Q: The target is a bacterial TIGR03668 family PPOX class F420-dependent oxidoreductase.

Target sequence: MTAWEQALIADHRVARLATVDATGQPHVVPIVFAFDGSRLYTPIDAKPKRVGAYQLQRVRNIQANPHVAIVIDDYSEDWRQLAWVQIRGTARLVEAGPEHATGVALLHAKYSQYEAMPLHDRPIIVITPSRITGWSGEKTTGSRSGSGRGSREEQP

Starting minibinder: GIEEKFERVFELLNEIKEVAKGYPEFYKAVERYEAFVKEKSKVRDTESALYGLADLFMAARRLLPDKEVFARVQELIKEIILTLTRVGDEVAAQ

Computed backbone of the complex, before any changes:
Amino acid sequence: MTAWEQALIADHRVARLATVDATGQPHVVPIVFAFDGSRLYTPIDAKPKRVGAYQLQRVRNIQANPHVAIVIDDYSEDWRQLAWVQIRGTARLVEAGPEHATGVALLHAKYSQYEAMPLHDRPIIVITPSRITGWSGEKTTGSRSGSGRGSREEQP
Amino acid sequence: GIEEKFERVFELLNEIKEVAKGYPEFYKAVERYEAFVKEKSKVRDTESALYGLADLFMAARRLLPDKEVFARVQELIKEIILTLTRVGDEVAAQ
Repeated sequence: MTAWEQALIADHRVARLATVDATGQPHVVPIVFAFDGSRLYTPIDAKPKRVGAYQLQRVRNIQANPHVAIVIDDYSEDWRQLAWVQIRGTARLVEAGPEHATGVALLHAKYSQYEAMPLHDRPIIVITPSRITGWSGEKTTGSRSGSGRGSREEQP
Repeated sequence: GIEEKFERVFELLNEIKEVAKGYPEFYKAVERYEAFVKEKSKVRDTESALYGLADLFMAARRLLPDKEVFARVQELIKEIILTLTRVGDEVAAQ
């Protein structure tokens, strides 16, 4: 994983999480998340009830099929500045232990909103990446992203 | 190793104390957390140390009104979280 991919993941506050149900039907929702360089953490049922059904669906999907994908992207009208990262991996529900403690600590540090909705007494989703792919729209001279956007795709 | 990572945690807590010199109430919260982590490090209890950082961060948000000071403390706390996470991964691998 390159430095610009790590920065893009770390600096963004919303990602798109894809899961599949038992029949193969895709389900895609926005998530808040934290990333520790190795694993990605996202909470369950920490939002207003209007999204509760979607949170339940992604939990059921992960339990039936743990394979997930995540996209984090930057859109700009200057398409040379476009960038995205795709994370493919597996998701688990975690209720306690050091991974849970890490996820809770990172999520509370990133999102002050969880002060009113503490996460320590509920499960979270832990995602272990197996493949991270980055793409950048930078087309000039093959330059690396020194100002926040990189050159071409850098993952195999 | 594990001892070196706990040493790094205490170095980072010292940096937080340096930033917090002008904020005596928060400085004391850092000292209380530091004493807590020293006890937890003896039994390699990273889980408790990590949960305790949520409390320290809440204290930082309440007691550090200066946005630049708070942002610096937030970054240092995040680095402590990541360091403790690496300790926990090493303990689990044993």

A: Every structure here, and every gain, loss or tie in binding, is computed rather than measured.

Q: The first trial is L50F/F57Y. The binder's Leu50 rests against the target's Ala101 and Thr102, and its Phe57 against His108 and Ala109. How does predicted affinity change?

A: It falls sharply, and no reliable bound arrangement emerges. Both substitutions add bulk against a target helix, so crowding is plausible, but this trial cannot separate them. The starting sequence remains the working design.

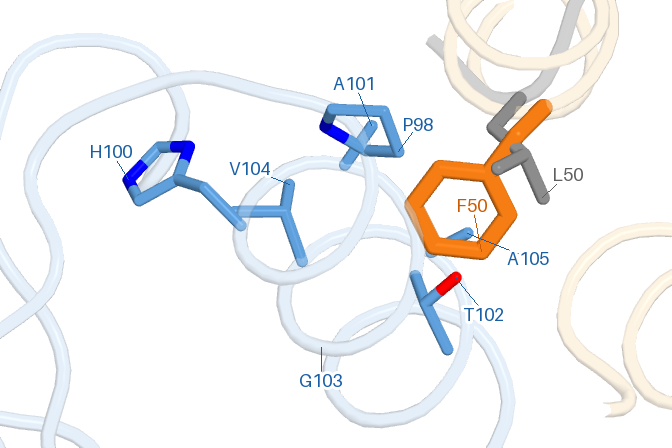
L50F overlaid on the earlier pose near target Ala101 and Thr102, with the old side chain gray, the new one orange and target residues blue. Only one of the repeated predictions is pictured each time, with dashes for its possible hydrogen bonds; some don't hold up in repeat predictions, and the text doesn't count them.

Q: E47L replaces a glutamate that hydrogen-bonds to the backbone of target Gly97 and touches Ala101. Is predicted binding stronger or weaker?

A: Much weaker. Leu47 touches target Gly97 and Pro98, but its side chain cannot hydrogen-bond, which probably matters here. The salt bridge from binder Asp89 to target Arg39 also disappears.

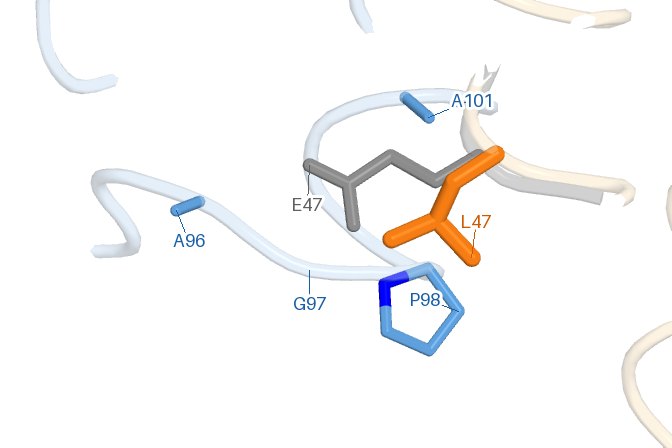
E47L beside target Gly97, Pro98 and Ala101.

Q: L82E changes a leucine lying against target Asp36 and Leu106. Is it expected to bind better or worse than the working design?

A: Worse. Glu82 makes no lasting contact with the target. A negative charge is probably unwelcome beside Asp36 and a poor partner for the nonpolar Leu106.

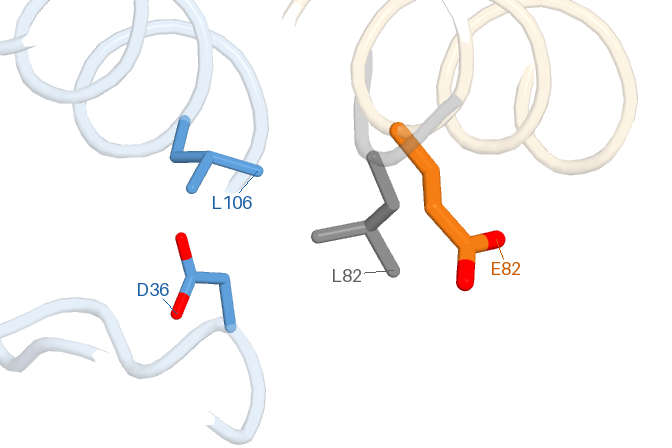
L82E with target Asp36 and Leu106.

Q: Binder Arg61 touches target Ser112 and forms a salt bridge with Glu115. Is modelled binding tighter or looser after R61Y?

A: Far looser, and the binder's placement becomes uncertain. Tyrosine lacks arginine's charge and flexible reach, which this polar patch may need.

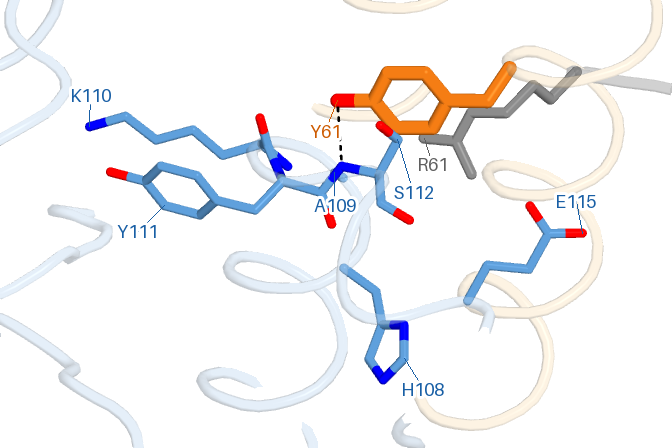
R61Y near target Ser112 and Glu115.

Q: L50M/D89Y alters the leucine on target Ala101 and Thr102, and the aspartate paired with target Arg39. Is the prediction affinity-enhancing, affinity-reducing or neutral?

A: Strongly affinity-reducing, with no dependable complex to inspect. Tyrosine cannot keep the salt bridge and methionine may fit poorly, so either could be responsible.

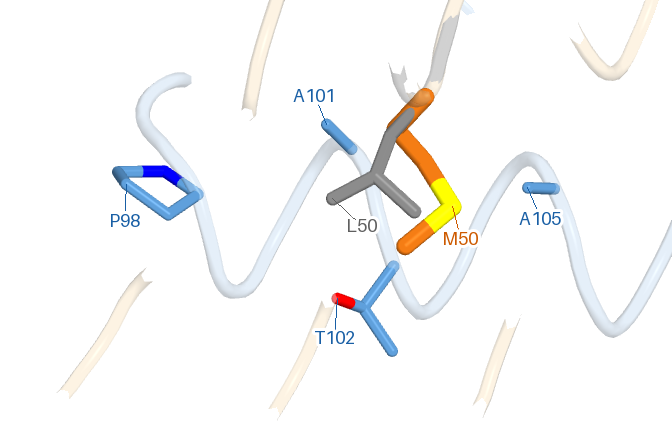
L50M overlaid on the earlier pose beside target Ala101 and Thr102.

Q: F57Y now comes alone, changing the ring that meets target His108 and Ala109. What happens to predicted affinity?

A: It falls. Tyr57 touches the same residues, so the contacts don't explain the loss, though partly burying a hydroxyl may be costly. The larger drop with L50F/F57Y suggests that Phe50 adds harm of its own.

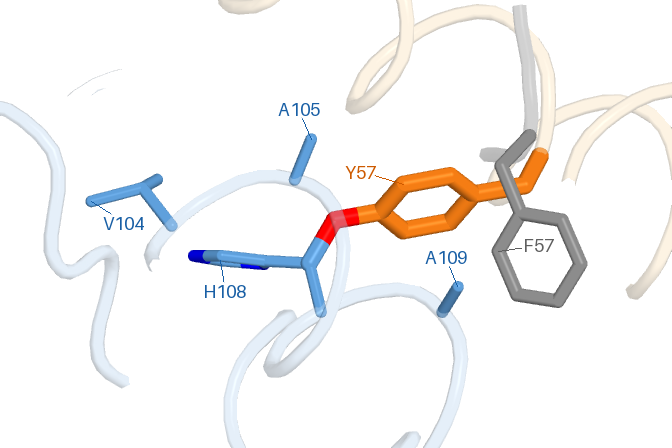
F57Y against target His108 and Ala109.

Q: Next is Y51W/R61L. Binder Tyr51 hydrogen-bonds to target His100 and touches Ala101, Val104 and His120, while Arg61 pairs with target Glu115. Stronger or weaker predicted binding?

A: Much weaker, with no clear docking position. The pair removes both a hydrogen-bonding hydroxyl and a positive charge, and either loss could matter.

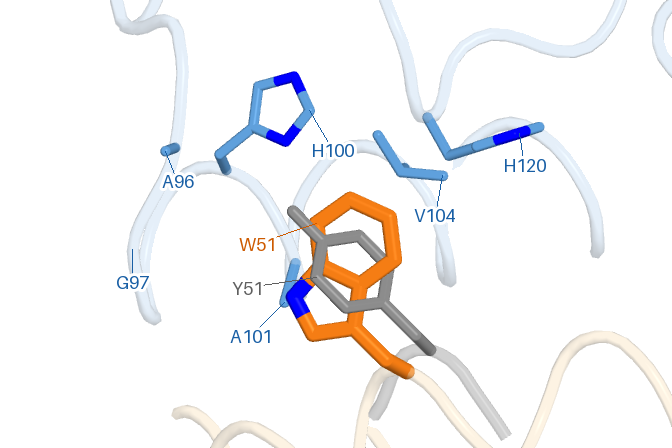
Y51W overlaid on the earlier pose among target His100, Val104 and His120.

Q: E47L/L50F changes the glutamate bonded to target Gly97 and the leucine on target Ala101 and Thr102. Does it bind better or worse in the prediction?

A: Far worse, and its contacts cannot be reliably assigned. E47L is already very damaging alone, so this says little about Phe50.

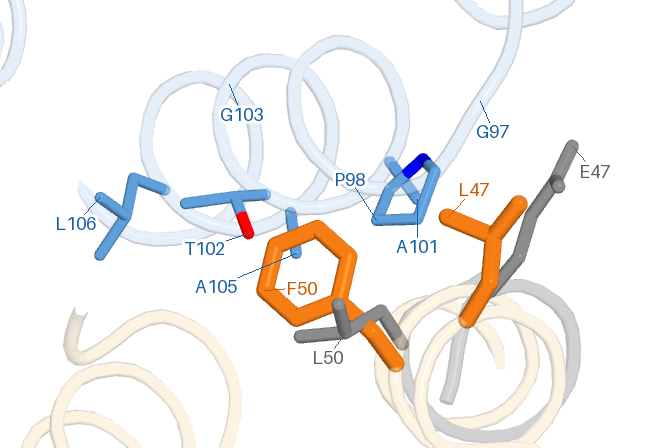
E47L/L50F overlaid on the earlier pose near target Gly97, Ala101 and Thr102.

Q: Gly88, in the binder's fourth helix, has no steady target contact. Is binding predicted to be tighter or looser after G88A?

A: Tighter, so G88A joins the working design. Ala88 touches target Pro98, and binder Glu47 trades its contact with Ala101 for one with Pro98. The methyl group probably fills a small gap, and alanine may also steady the helix.

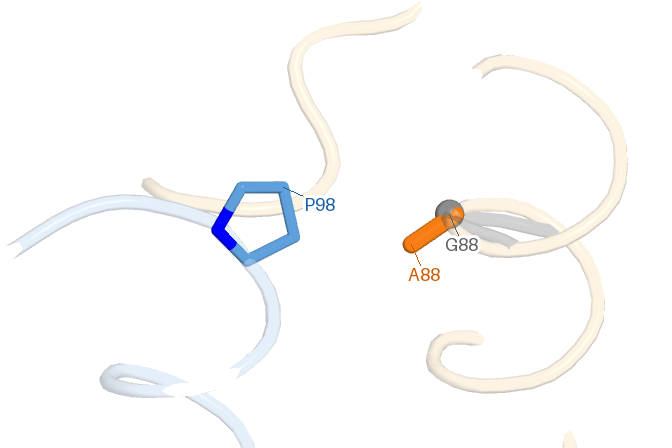
G88A beside target Pro98.

Q: R61S shortens the arginine that meets target Ser112 and pairs with Glu115. How would you categorise its predicted effect?

A: Strongly affinity-reducing. Ser61 hydrogen-bonds to Glu115, but the salt bridge is gone, as is the contact between binder Ala88 and target Pro98. Together with R61Y, this suggests that a hydroxyl cannot replace a long, positively charged side chain.

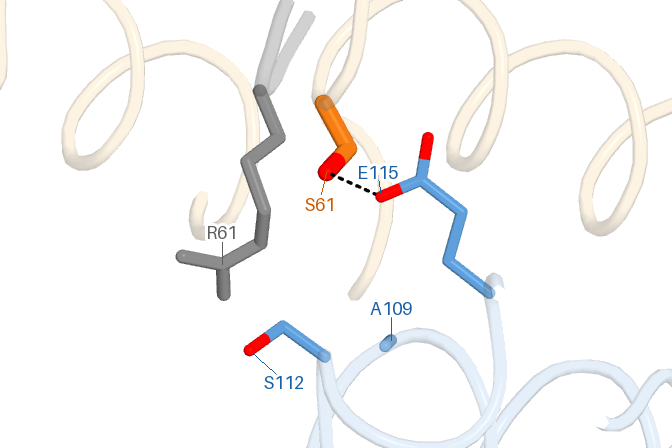
R61S with target Ala109, Ser112 and Glu115.

Q: In E47D/I81K, the old glutamate bonds to target Gly97 and touches Pro98, and the isoleucine sits on target Ala105 and Leu106. How does predicted affinity respond?

A: It falls steeply, leaving no trustworthy binding geometry. Lysine would bring a charge onto a nonpolar patch, although the shorter Asp47 may contribute too.

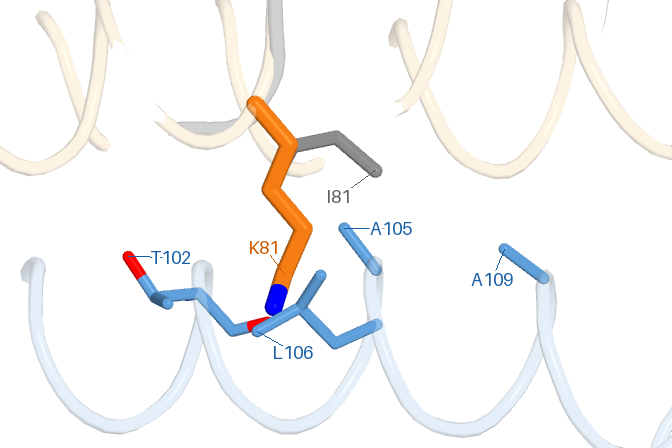
I81K overlaid on the earlier pose against target Ala105 and Leu106.

Q: And E47D alone, at that same contact with target Gly97 and Pro98: is expected binding stronger or weaker?

A: Weaker, though less severely, which suggests that Lys81 adds to the pair's loss. Asp47 touches target Gly97, Pro98 and Ala101 but lacks the backbone hydrogen bond. Since the charge is unchanged, glutamate's extra reach seems important.

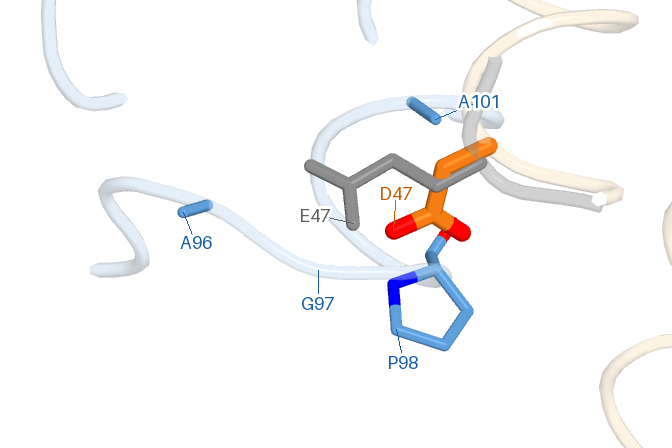
E47D near target Gly97, Pro98 and Ala101.

Q: E47S/I81L again changes the partner of target Gly97 and the isoleucine on target Ala105 and Leu106. Is it predicted to bind better or worse than the working design?

A: Far worse. Ser47 touches Gly97 without the hydrogen bond, while Leu81 keeps both neighbours. Binder Phe57 also loses target His108, and binder Gln74 loses its bond to the Ala109 backbone. This fits the other losses at position 47, but Leu81 may share the blame.

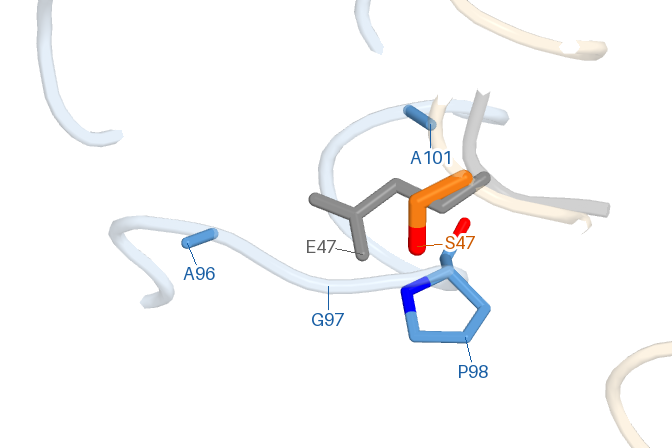
E47S near target Gly97 and Pro98.

Q: In the working design, Leu82 touches target Asp36. Tighter or looser modelled binding after L82I?

A: Neither, really, so Leu82 stays. Ile82 keeps that contact, and binder Lys78 gains one with target Ala109. The site seems to tolerate a similar nonpolar side chain more readily than an acid.

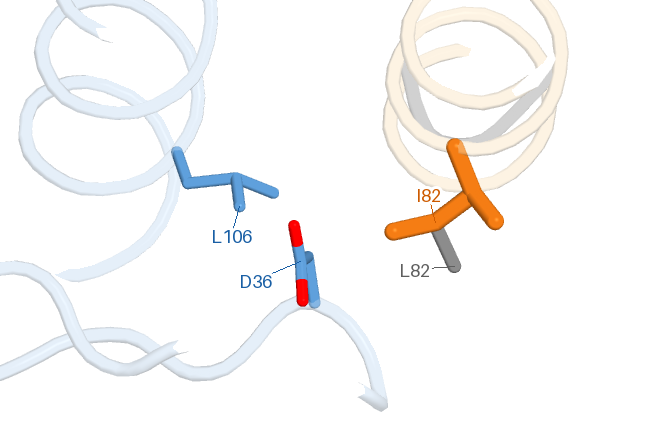
L82I with target Asp36 and Leu106.

Q: F57M/V91I changes the ring on target His108 and Ala109, plus a valine with no lasting target contact. Is it predicted to enhance affinity, reduce it or be neutral?

A: To enhance it, and both substitutions enter the working design. Met57 touches only Ala109, and Ile91 makes no steady contact. Binder Asp55 now hydrogen-bonds to target His120, binder Met58 meets target His108, and Arg61 bonds to the backbone of that same His108. Flexible methionine may let the helix settle closer, but Ile91 could help indirectly, so neither gets sole credit.

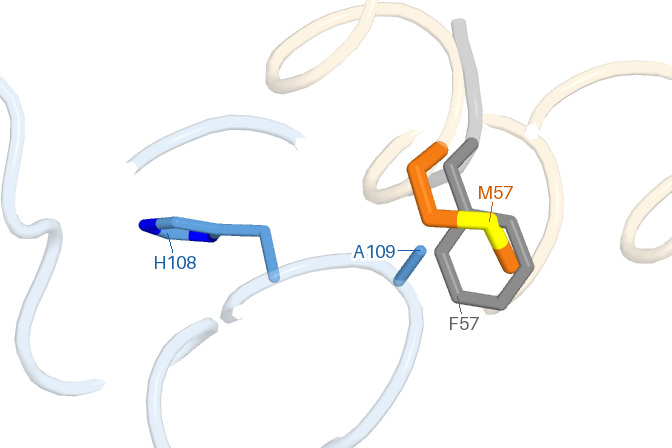
F57M beside target His108 and Ala109.

Q: Which design comes out best overall?

A: The one carrying F57M/G88A/V91I, which is predicted to bind far better than the start.

Its sequence: GIEEKFERVFELLNEIKEVAKGYPEFYKAVERYEAFVKEKSKVRDTESALYGLADLMMAARRLLPDKEVFARVQELIKEIILTLTRVADEIAAQ

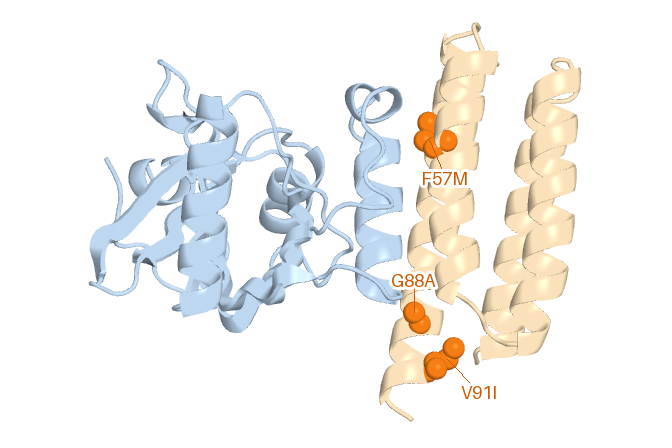
The final complex, with the target pale blue, the binder pale orange and the F57M/G88A/V91I side chains as orange spheres.

Q: What does this target want from a binder?

A: The predictions favor two binder helices with a snug nonpolar centre and polar anchors around it. Leu50 covers target Ala101 and Thr102, Ile81 covers Ala105 and Leu106, and a small Ala88 meets target Pro98. Position 82 accepts leucine or isoleucine, and Met57 is favored when paired with Ile91.

Among the binder's anchors, the predictions favor Glu47 for reaching the target's Gly97 backbone, and arginine at 61. Arg61 initially pairs with target Glu115 but ends up bonded to the His108 and Ala109 backbones, so its value may go beyond one salt bridge. The modelled interface also links binder Tyr51 to target His100, Asp55 to His120, Gln74 to Ala109, Thr85 to Thr102 and Asp89 to Arg39, though none of these is tested alone.

The predictions argue against shorter or nonpolar residues at 47, replacing Arg61, tyrosine at 57 and an acid at 82. Less directly, they also disfavor an aromatic ring at 50 and lysine at 81.